# Reshaping an antibody against a Greek key protein

The target is a beta/gamma crystallin 'Greek key' domain-containing protein from an Acidobacteriota bacterium.

Target sequence: MDGGRQAKLSWKKVAFLLGAAVGLGFALPAHTPTSNQLYVYEHINYGGAYIRWDGIRDISDLRSYNTGALGTPNWNDRISSFKVGSDLKVIFYEHINYKGASWTVTGPASIPSLVPNGWNDRASSLRTVPK

Starting antibody Fv, numbered sequentially along each chain: VH: EVQLQESGPSLVKPSQTLSLTCSVTGDSITKGDWSWIRKFPGNKLEYMGYIAVDGGTNYHPSLKSRISITRDTSKNQHYLQLSSVTTEDTATYYCANDDQYYWGEGTLVTVSA VL: DIVLTQSPATLSVTPGDSVSLSCRASQSLRSFLHWYQQKSHESPRLLIKYAKTLLSGIPSRFSGSGSGTDFTLSINSVETEDFGMYFCQQLARRPFTFGGGTKLEIK

In silico complex, binder last:
């Protein structure tokens, strides 16, 4: 019978043992931002090309940044997911030079899709500022 | 390897415009942000401003009426212009990348009558 | 502008001593602080970025600590090559200001 000879660890016990054991084999995401980093991605779920920015940045025109991908040559209107570190806020702007509608996300945050927020493939400029 | 070198006159008269060139080798200046920093007599450092990948600039507020940072991507150079100089602008001028990992050797500019 | 106050202004030590250099900010920087070394007749050299991250190629006797308004650069067992000026720089709010520096000199 499939009668429950399997050992089960409660989440609390597993989390406590993970703090002590470390060896339960969960892989960290390929990019875990430090407190001062912003990662932006071409596709949802952190896919496709990416850029990492460190620190406080003023990105006035995403057209100046290349994806390296055929068919999508620059980052204007291309950001679909992002991760932002715990010491930053990111401010996305609809138009170049910080114009138009804006959206601010306070770190830490990992946003696998901008679609629900209405910001998928929409940003043309951005800033990072201290939290 | 990326290298930076400042060039320009070492002596400038008051009320004139100080003009310096930063020549970059080892990578294209279109791939990063480029800064100017100066060091006054007495070891005081001042971040003057930068020019970004997208051509946007940001200047120290105390300088913004007198400063211009520009670039010529075909020559792989960026430039500092500081107008209406006084003796208080006497300093060693450095160019650097925005991460400030690569610095030029610095050039002393003396403002004197 | 954010003011950074470095202390002491001069620190006289013997090689082998361990030292701590202080940088205090007029406003919280969180972690947005860099440390630089400048030896005579050289350009500044970045040692530590974002308060605590040691750059590749910098000896492990250098370390950074602190957050908010109080930051420390520590040198464990000073070497003769370590003498010179040390500057902190804040990168939290433009304009990105520097501290006045600490001179580390041989006793």
């Amino acid at each position: 019978m499939d009668g429950g000879r399997q050992a089960k660890l409660s989440w609390k016990k597993v989390a406590f043992l993970l703090g002590a054991a470390v060896g339960l084999g969960f892989a960290l995401p390929a990019h875990t931002p430090t407190s001062n980093q912003l990662y932006v991605y071409e596709h949802i779920n952190y896919g496709g090309a990416y850029i990492r920015w460190d620190g406080i940045r003023d990105i006035s025109d995403l057209r100046s940044y290349n994806t390296g991908a055929l068919g999508t040559p620059n980052w204007n209107d291309r950001i679909s997911s992002f991760k932002v570190g715990s010491d930053l806020k990111v401010i996305f702007y609809e138009h170049i030079n910080y114009k138009g509608a804006s959206w601010t996300v306070t770190g830490p945050a990992s946003i696998p899709s901008l679609v629900p927020n209405g910001w998928n493939d929409r940003a043309s400029s951005l800033r990072t500022v201290p939290k | 390897e990326v290298q930076l070198q400042e060039s320009g006159p070492s002596l400038v008269k008051p009320s004139q415009t100080l003009s310096l060139t930063c020549s970059v080798t080892g990578d294209s200046i279109t791939k990063g942000d480029w800064s100017w920093i100066r060091k006054f007599p007495g070891n005081k450092l001042e971040y003057m401003g930068y020019i970004a990948v997208d051509g946007g600039t940001n200047y120290h507020p105390s300088l913004k009426s007198r400063i211009s940072i520009t670039r010529d991507t075909s020559k792989n150079q960026h430039y500092l212009q500081l107008s209406s100089v006084t003796t208080e602008d006497t300093a060693t001028y450095y160019c650097a990348n925005d991460d400030q990992y690569y610095w030029g050797e610095g050039t002393l500019v003396t403002v004197s009558a | 502008d954010i003011v950074l106050t470095q202390s002491p202004a001069t620190l006289s030590v013997t090689p082998g001593d361990s030292v701590s250099l202080s940088c205090r900010a007029s406003q919280s920087l969180r972690s947005f602080l860099h440390w630089y070394q400048q030896k005579s007749h050289e350009s500044p050299r970045l040692l530590i970025k974002y308060a605590k991250t040691l750059l590749s190629g910098i000896p492990s006797r250098f370390s950074g600590s602190g957050s908010g308004t109080d930051f420390t650069l520590s040198i464990n067992s000073v070497e003769t090559e370590d003498f010179g000026m040390y500057f902190c720089q804040q990168l939290a709010r433009r304009p990105f200001t520097f501290g006045g520096g600490t001179k580390l000199e041989i006793k």

None of these binders has been made or tested; all structures and binding effects are predictions.

## The light loops and heavy CDR-H2

The first mutant combines light Ser31 to Trp with light Phe96 to Pro, and predicted affinity is far lower. In the starting design, light Ser31 hydrogen-bonds to target Asp87, while light Phe96 grazes target Ile56. The mutant has no reliable binding orientation, so its contacts are unknown, but tryptophan may be too bulky to replace the small hydroxyl.

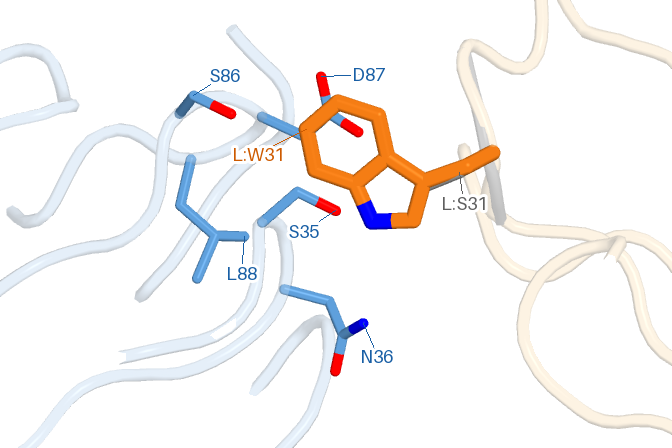
Light Ser31 to Trp on the starting pose, near target Ser35 and Asp87, with the old side chain gray, the new one orange and target residues blue. Here and below, any dashes link polar atoms that lie close in one sampled model; some don't hold up in repeat predictions, and the text doesn't count them.

Heavy Asn58 to Arg, light Leu91 to Tyr and light Ala92 to Leu are together expected to hurt badly. The original residues lightly brush target Asp58, Ile56 and Pro130. All three replacements are larger, so crowding could explain why no dependable complex emerges.

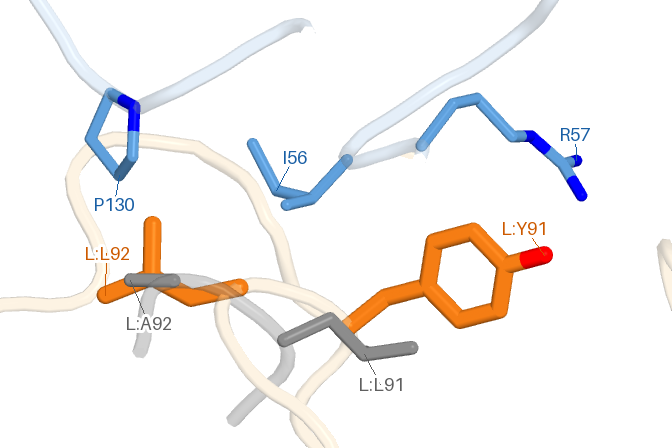
Light Ala92 to Leu and Leu91 to Tyr, with target Ile56, Arg57 and Pro130.

With heavy Asp54 to Leu and light Tyr50 to Ile, the modelled interface deteriorates sharply. Heavy Asp54 hydrogen-bonds to the side chain of target Ser60 and the backbone of target Ser60 and Asp61. Light Tyr50 lies against target Asn36, Asp54 and Gly55, bonding to the glycine's backbone. The mutant's placement is uncertain, but neither new side chain can form hydrogen bonds.

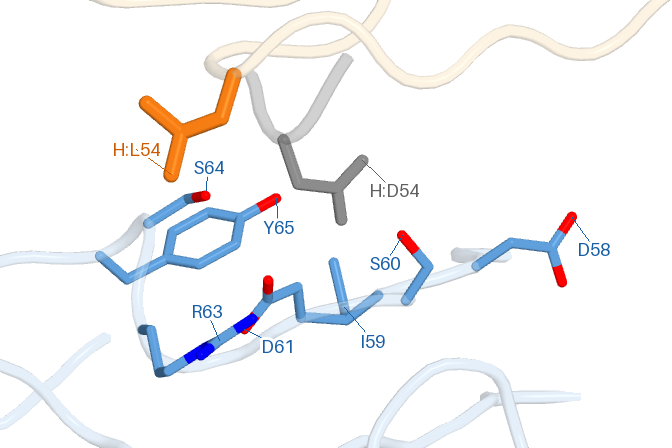
Heavy Asp54 to Leu on the starting pose, beside target Ser60 and Asp61.

Heavy Tyr50 to Asp, heavy Asp54 to Gln and light Tyr50 to Asn make a mutant far inferior by the score. It alters the same two hydrogen-bonding positions and puts an acid where heavy Tyr50 skims target Asp58. No trustworthy pose results, suggesting that polarity alone cannot replace the original shapes and charges.

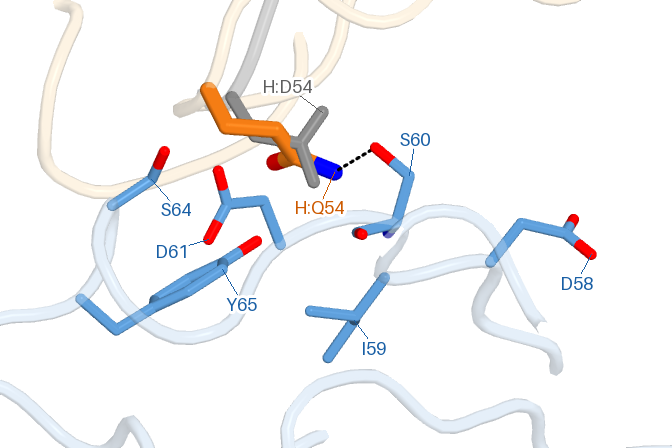
Heavy Asp54 to Gln among target Ser60, Asp61 and Tyr65.

## Around heavy CDR-H1

Pairing heavy Lys31 to Arg with heavy Gly55 to Leu gives higher predicted affinity. Neither original residue has a steady target contact. Afterwards, heavy Arg31 just reaches target Leu18 and heavy Leu55 still has no partner, so the contacts do not explain the gain. Both substitutions carry forward into the current lead.

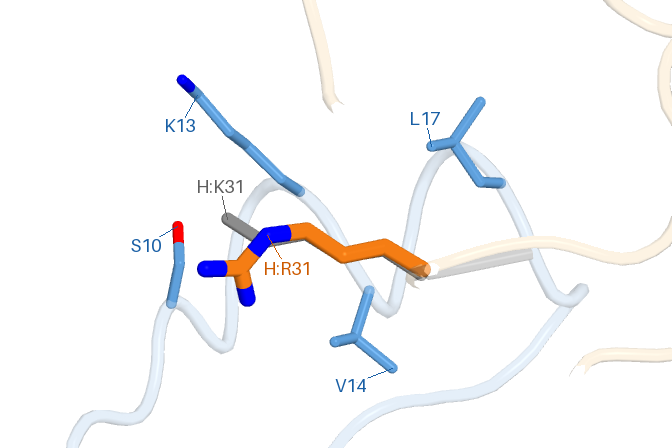
Heavy Lys31 to Arg, with the old binder on the new pose, near target Lys13, Val14 and Leu17.

Heavy Arg31 to Ser plus heavy Gly32 to Ser leaves the score about level. The binder shifts, and both positions lose their faint contact with target Leu18, which therefore seems to matter little. The current lead stays.

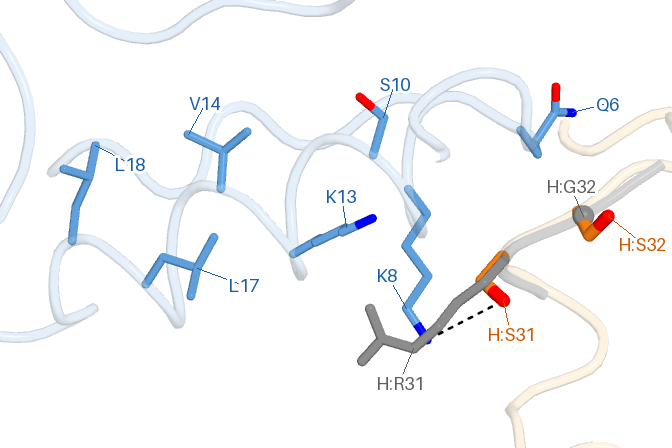
Heavy Arg31 to Ser and Gly32 to Ser, with target Val14, Leu17 and Leu18.

Changing heavy Gly32 to Trp and heavy Val53 to Thr lowers predicted affinity greatly. Heavy Val53 rests against target Ser64 and Tyr65, and threonine would make that contact more polar. Tryptophan adds a large ring where glycine grazes target Leu18. Either could be responsible, and there is no reliable structure to distinguish them.

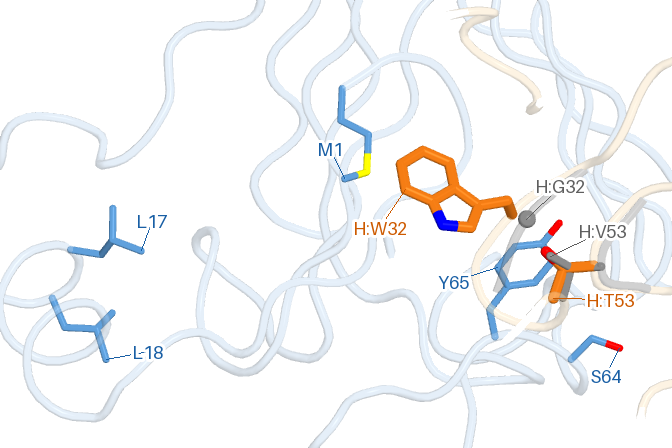
Heavy Val53 to Thr and Gly32 to Trp, with target Leu18, Ser64 and Tyr65.

Next come heavy Gly32 to Leu, light Arg93 to Gln and light Arg94 to Tyr, a combination expected to hurt severely. In the current lead, light Arg93 leans on target Pro130 and light Arg94 forms a salt bridge with target Asp58. The mutant cannot be placed with confidence; removing that charge pair and adding bulk at heavy position 32 are both plausible causes.

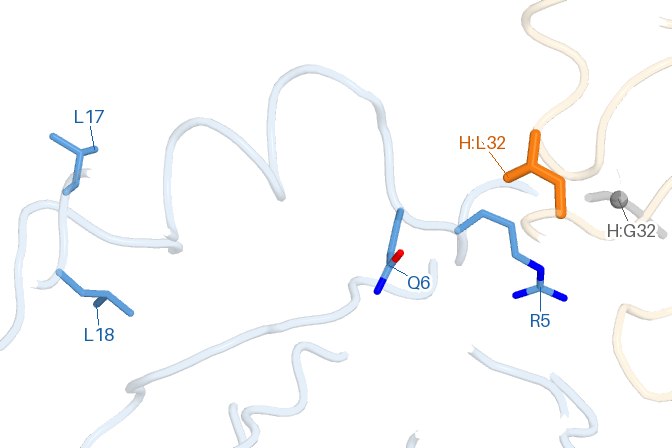
Heavy Gly32 to Leu near target Arg5, Gln6, Leu17 and Leu18.

## The target's termini and the loops facing them

Heavy Gln100 to Glu arrives with light Arg30 to Tyr, and the modelled interface improves. The pose shifts, and heavy position 100, previously without a steady partner, forms a salt bridge with target Arg5, although target Asp2 brings a like charge nearby.

Light Arg30 pairs with target Asp87 but sits close to positively charged target Lys131. Tyrosine gives up both the salt bridge and the likely repulsion, lies against target Asp87, Pro130 and Lys131, and hydrogen-bonds to the lysine's backbone. Both substitutions join the current lead, with neither one's contribution isolated.

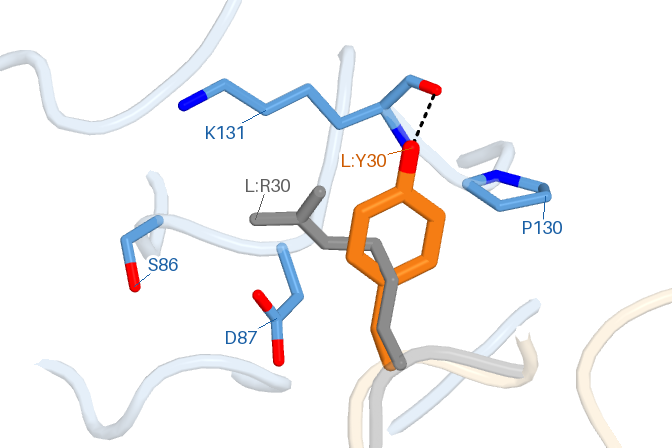
Light Arg30 to Tyr beside target Asp87, Pro130 and Lys131.

A mutant with light Leu29 to Ile, light Leu55 to Met and light Arg93 to Tyr is superior by the score. The first two positions make no steady target contact before or after, while the third stays against target Pro130. Aromatic rings often stack well on proline, but the unchanged contacts leave the cause open. All three substitutions are kept.

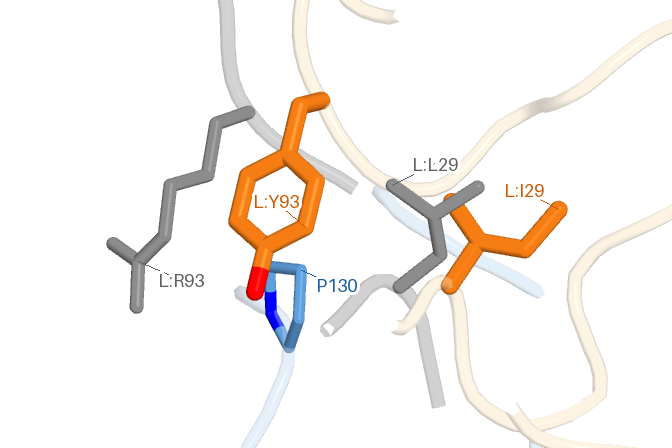
Light Arg93 to Tyr and Leu29 to Ile, with target Pro130.

After light Arg94 to Asn and light Phe96 to Asn, predicted affinity is much lower. Asparagine cannot reproduce the arginine's salt bridge to target Asp58 or the phenylalanine's nonpolar surface near target Ile56, and the binding orientation becomes uncertain. This again points to light Arg94, though it is not changed alone.

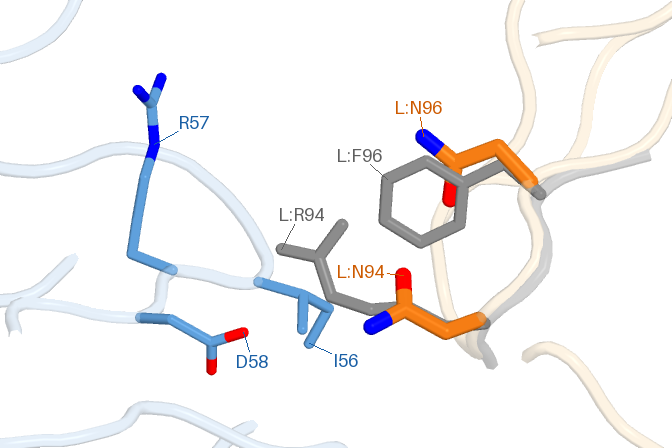
Light Arg94 to Asn and Phe96 to Asn on the earlier pose, near target Ile56, Arg57 and Asp58.

Heavy Ile29 to Val, heavy Gly32 to Ser and light Tyr30 to Leu make little difference to the score and are not adopted. Neither heavy position steadily engages the target. Light Leu30 still meets target Asp87 and Pro130 but lets go of Lys131. Elsewhere, heavy Asn58 loses a hydrogen bond to target Asp58, and heavy Asp99 loses contact with target Gly3. These interactions appear dispensable here.

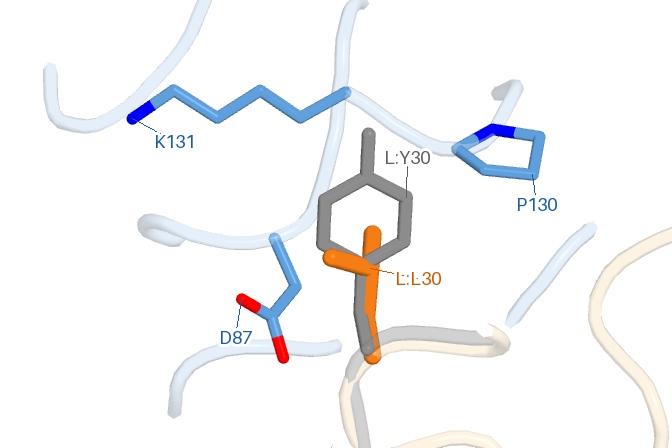
Light Tyr30 to Leu with target Asp87, Pro130 and Lys131.

## The heavy chain's charged residues and the light-chain flank

Heavy Asp54 to Asn with light Tyr93 to Phe is far inferior by the score. Light Phe93 still sits against target Pro130. Heavy Asn54 keeps the hydrogen bond to the target Ser60 side chain, but loses those to the backbone of target Ser60 and Asp61, along with its close packing there and on target Tyr65. The binder also shifts, moving heavy Arg31 and Glu100 away from target Arg5.

Aspartate offers two acceptor oxygens, whereas asparagine swaps one for a donor and drops the charge. That probably matters here, though the phenylalanine may contribute.

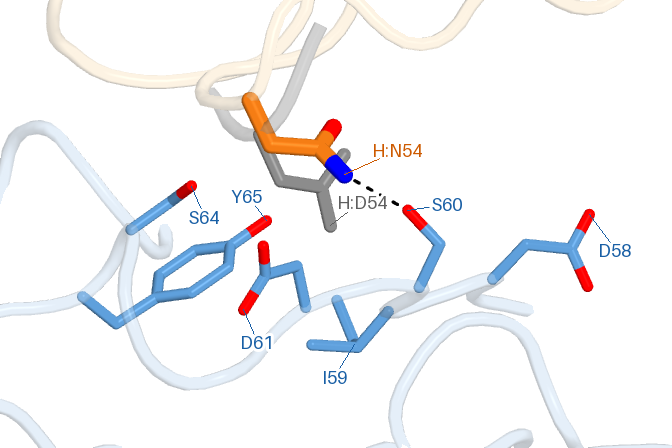
Heavy Asp54 to Asn beside target Ser60, Asp61 and Tyr65.

Reverting heavy Arg31 to Lys and heavy Glu100 to Gln leaves predicted affinity essentially unchanged, and the current lead stands. The salt bridge to target Arg5 disappears, but so do the like-charge encounters with target Arg5 and Asp2. In the shifted pose, heavy Asp98 gains a salt bridge to target Arg57, while heavy Asp99 leaves target Gly3 and light Ser31 loses its backbone bond to target Asp87. Gains and losses may cancel.

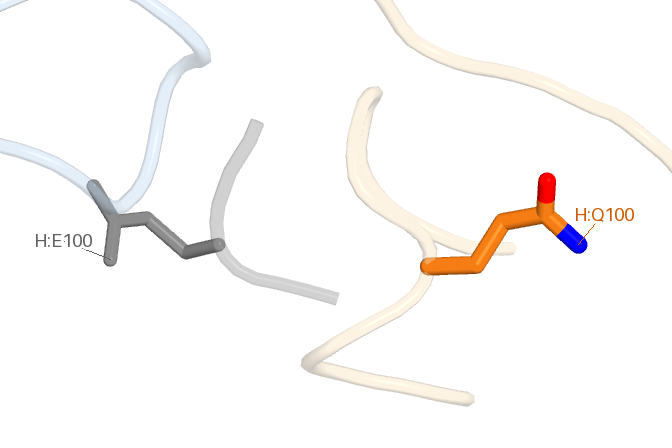
Heavy Glu100 to Gln, with the old binder on the new pose and no target residue close enough to draw.

With heavy Asp54 to Asn, heavy Asp99 to Tyr and light Arg94 to Tyr, the modelled interface deteriorates drastically. Heavy Asp99 normally touches target Gly3, bonds to the target Gly4 backbone and pairs with target Arg57. Its charge goes, together with those facing target Ser60 and Asp58, which may be why no convincing pose remains.

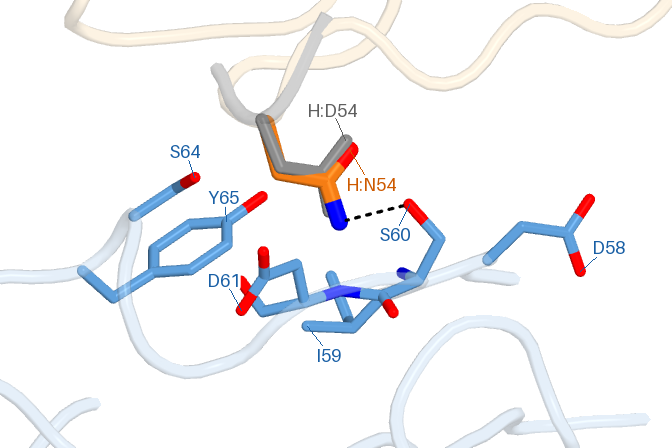
Heavy Asp54 to Asn with target Asp58, Ser60 and Asp61.

Heavy Arg31 to Ser, light Tyr30 to Leu and light Tyr93 to Arg together score on a par with the current lead, which is retained. Heavy Ser31 removes a positive charge near target Arg5, and both light positions keep their packing partners. Hydrogen bonds are lost from light position 30 to target Lys131, from heavy Asn58 to target Asp58, and from the light Ser31 backbone to target Asp87. Reduced repulsion may offset those losses.

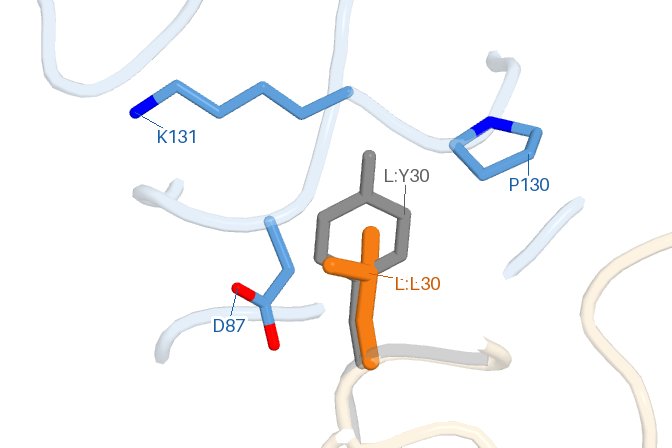
Light Tyr30 to Leu against target Asp87, Pro130 and Lys131.

Heavy Asp33 to Tyr plus light Ser31 to Gln is expected to hurt. Tyrosine trades a salt bridge with target Arg57 for packing against it and a hydrogen bond to the target Asp58 backbone. Glutamine only skims target Ser35 and Asp87, where serine hydrogen-bonds to both. Heavy Asp98 gains a backbone bond to target Arg57, and heavy Asn58 loses its bond to target Asp58. The new contacts apparently do not repay the losses.

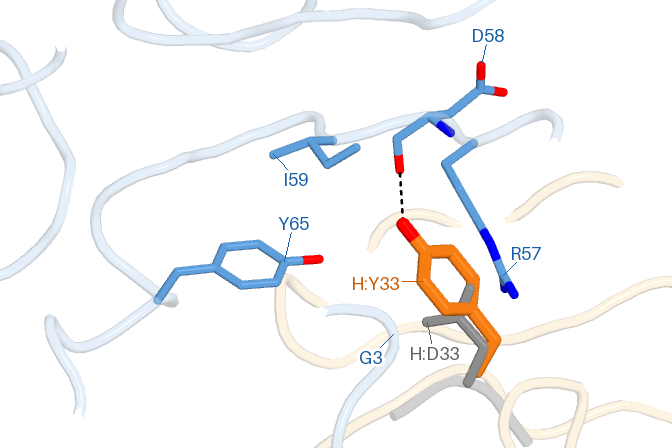
Heavy Asp33 to Tyr near target Arg57, Asp58 and Tyr65.

## The whole interface

The best design is far superior to the start by the score, and its interface is confidently predicted. Its heavy chain carries Lys31 to Arg, Gly55 to Leu and Gln100 to Glu. Its light chain carries Leu29 to Ile, Arg30 to Tyr, Leu55 to Met and Arg93 to Tyr.

Final sequence: VH: EVQLQESGPSLVKPSQTLSLTCSVTGDSITRGDWSWIRKFPGNKLEYMGYIAVDLGTNYHPSLKSRISITRDTSKNQHYLQLSSVTTEDTATYYCANDDEYYWGEGTLVTVSA VL: DIVLTQSPATLSVTPGDSVSLSCRASQSIYSFLHWYQQKSHESPRLLIKYAKTLMSGIPSRFSGSGSGTDFTLSINSVETEDFGMYFCQQLAYRPFTFGGGTKLEIK

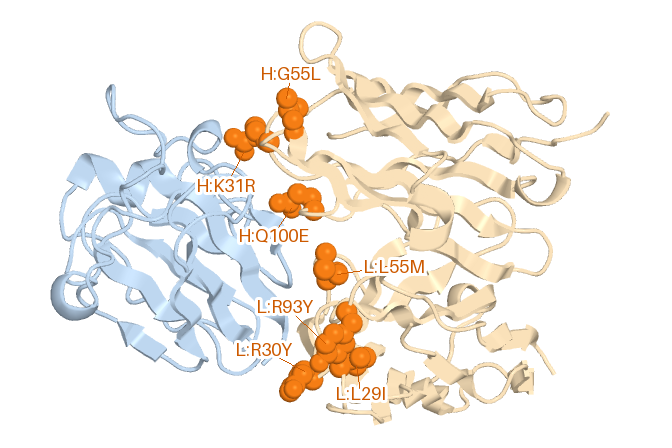
The final complex, with the target pale blue, the binder pale orange and side chains that differ from the start as orange spheres.

Every mutant combines substitutions, so preferences at single positions are inferences. The predictions favor a charge-matched core: heavy Asp33 and Asp99 facing target Arg57, and light Arg94 facing target Asp58. They also favor heavy Asp54 at target Ser60 and Asp61, since every mutant replacing it, even with asparagine, scores far worse.

Around that core, they favor small, hydrogen-bonding light Ser31 at target Asp87, nonpolar heavy Val53 at target Tyr65, and aromatic light Tyr50 near target Gly55. Light Phe32, never varied, covers a patch including target Ile56, Leu88 and Pro130. The rim is more tolerant: tyrosine or leucine suits light position 30, tyrosine or arginine suits light position 93, and the heavy Glu100 salt bridge appears optional.

The predictions argue against neutralizing the core charges or putting bulky side chains at heavy position 32 and light position 31, and suggest caution about enlarging light positions 91 and 92.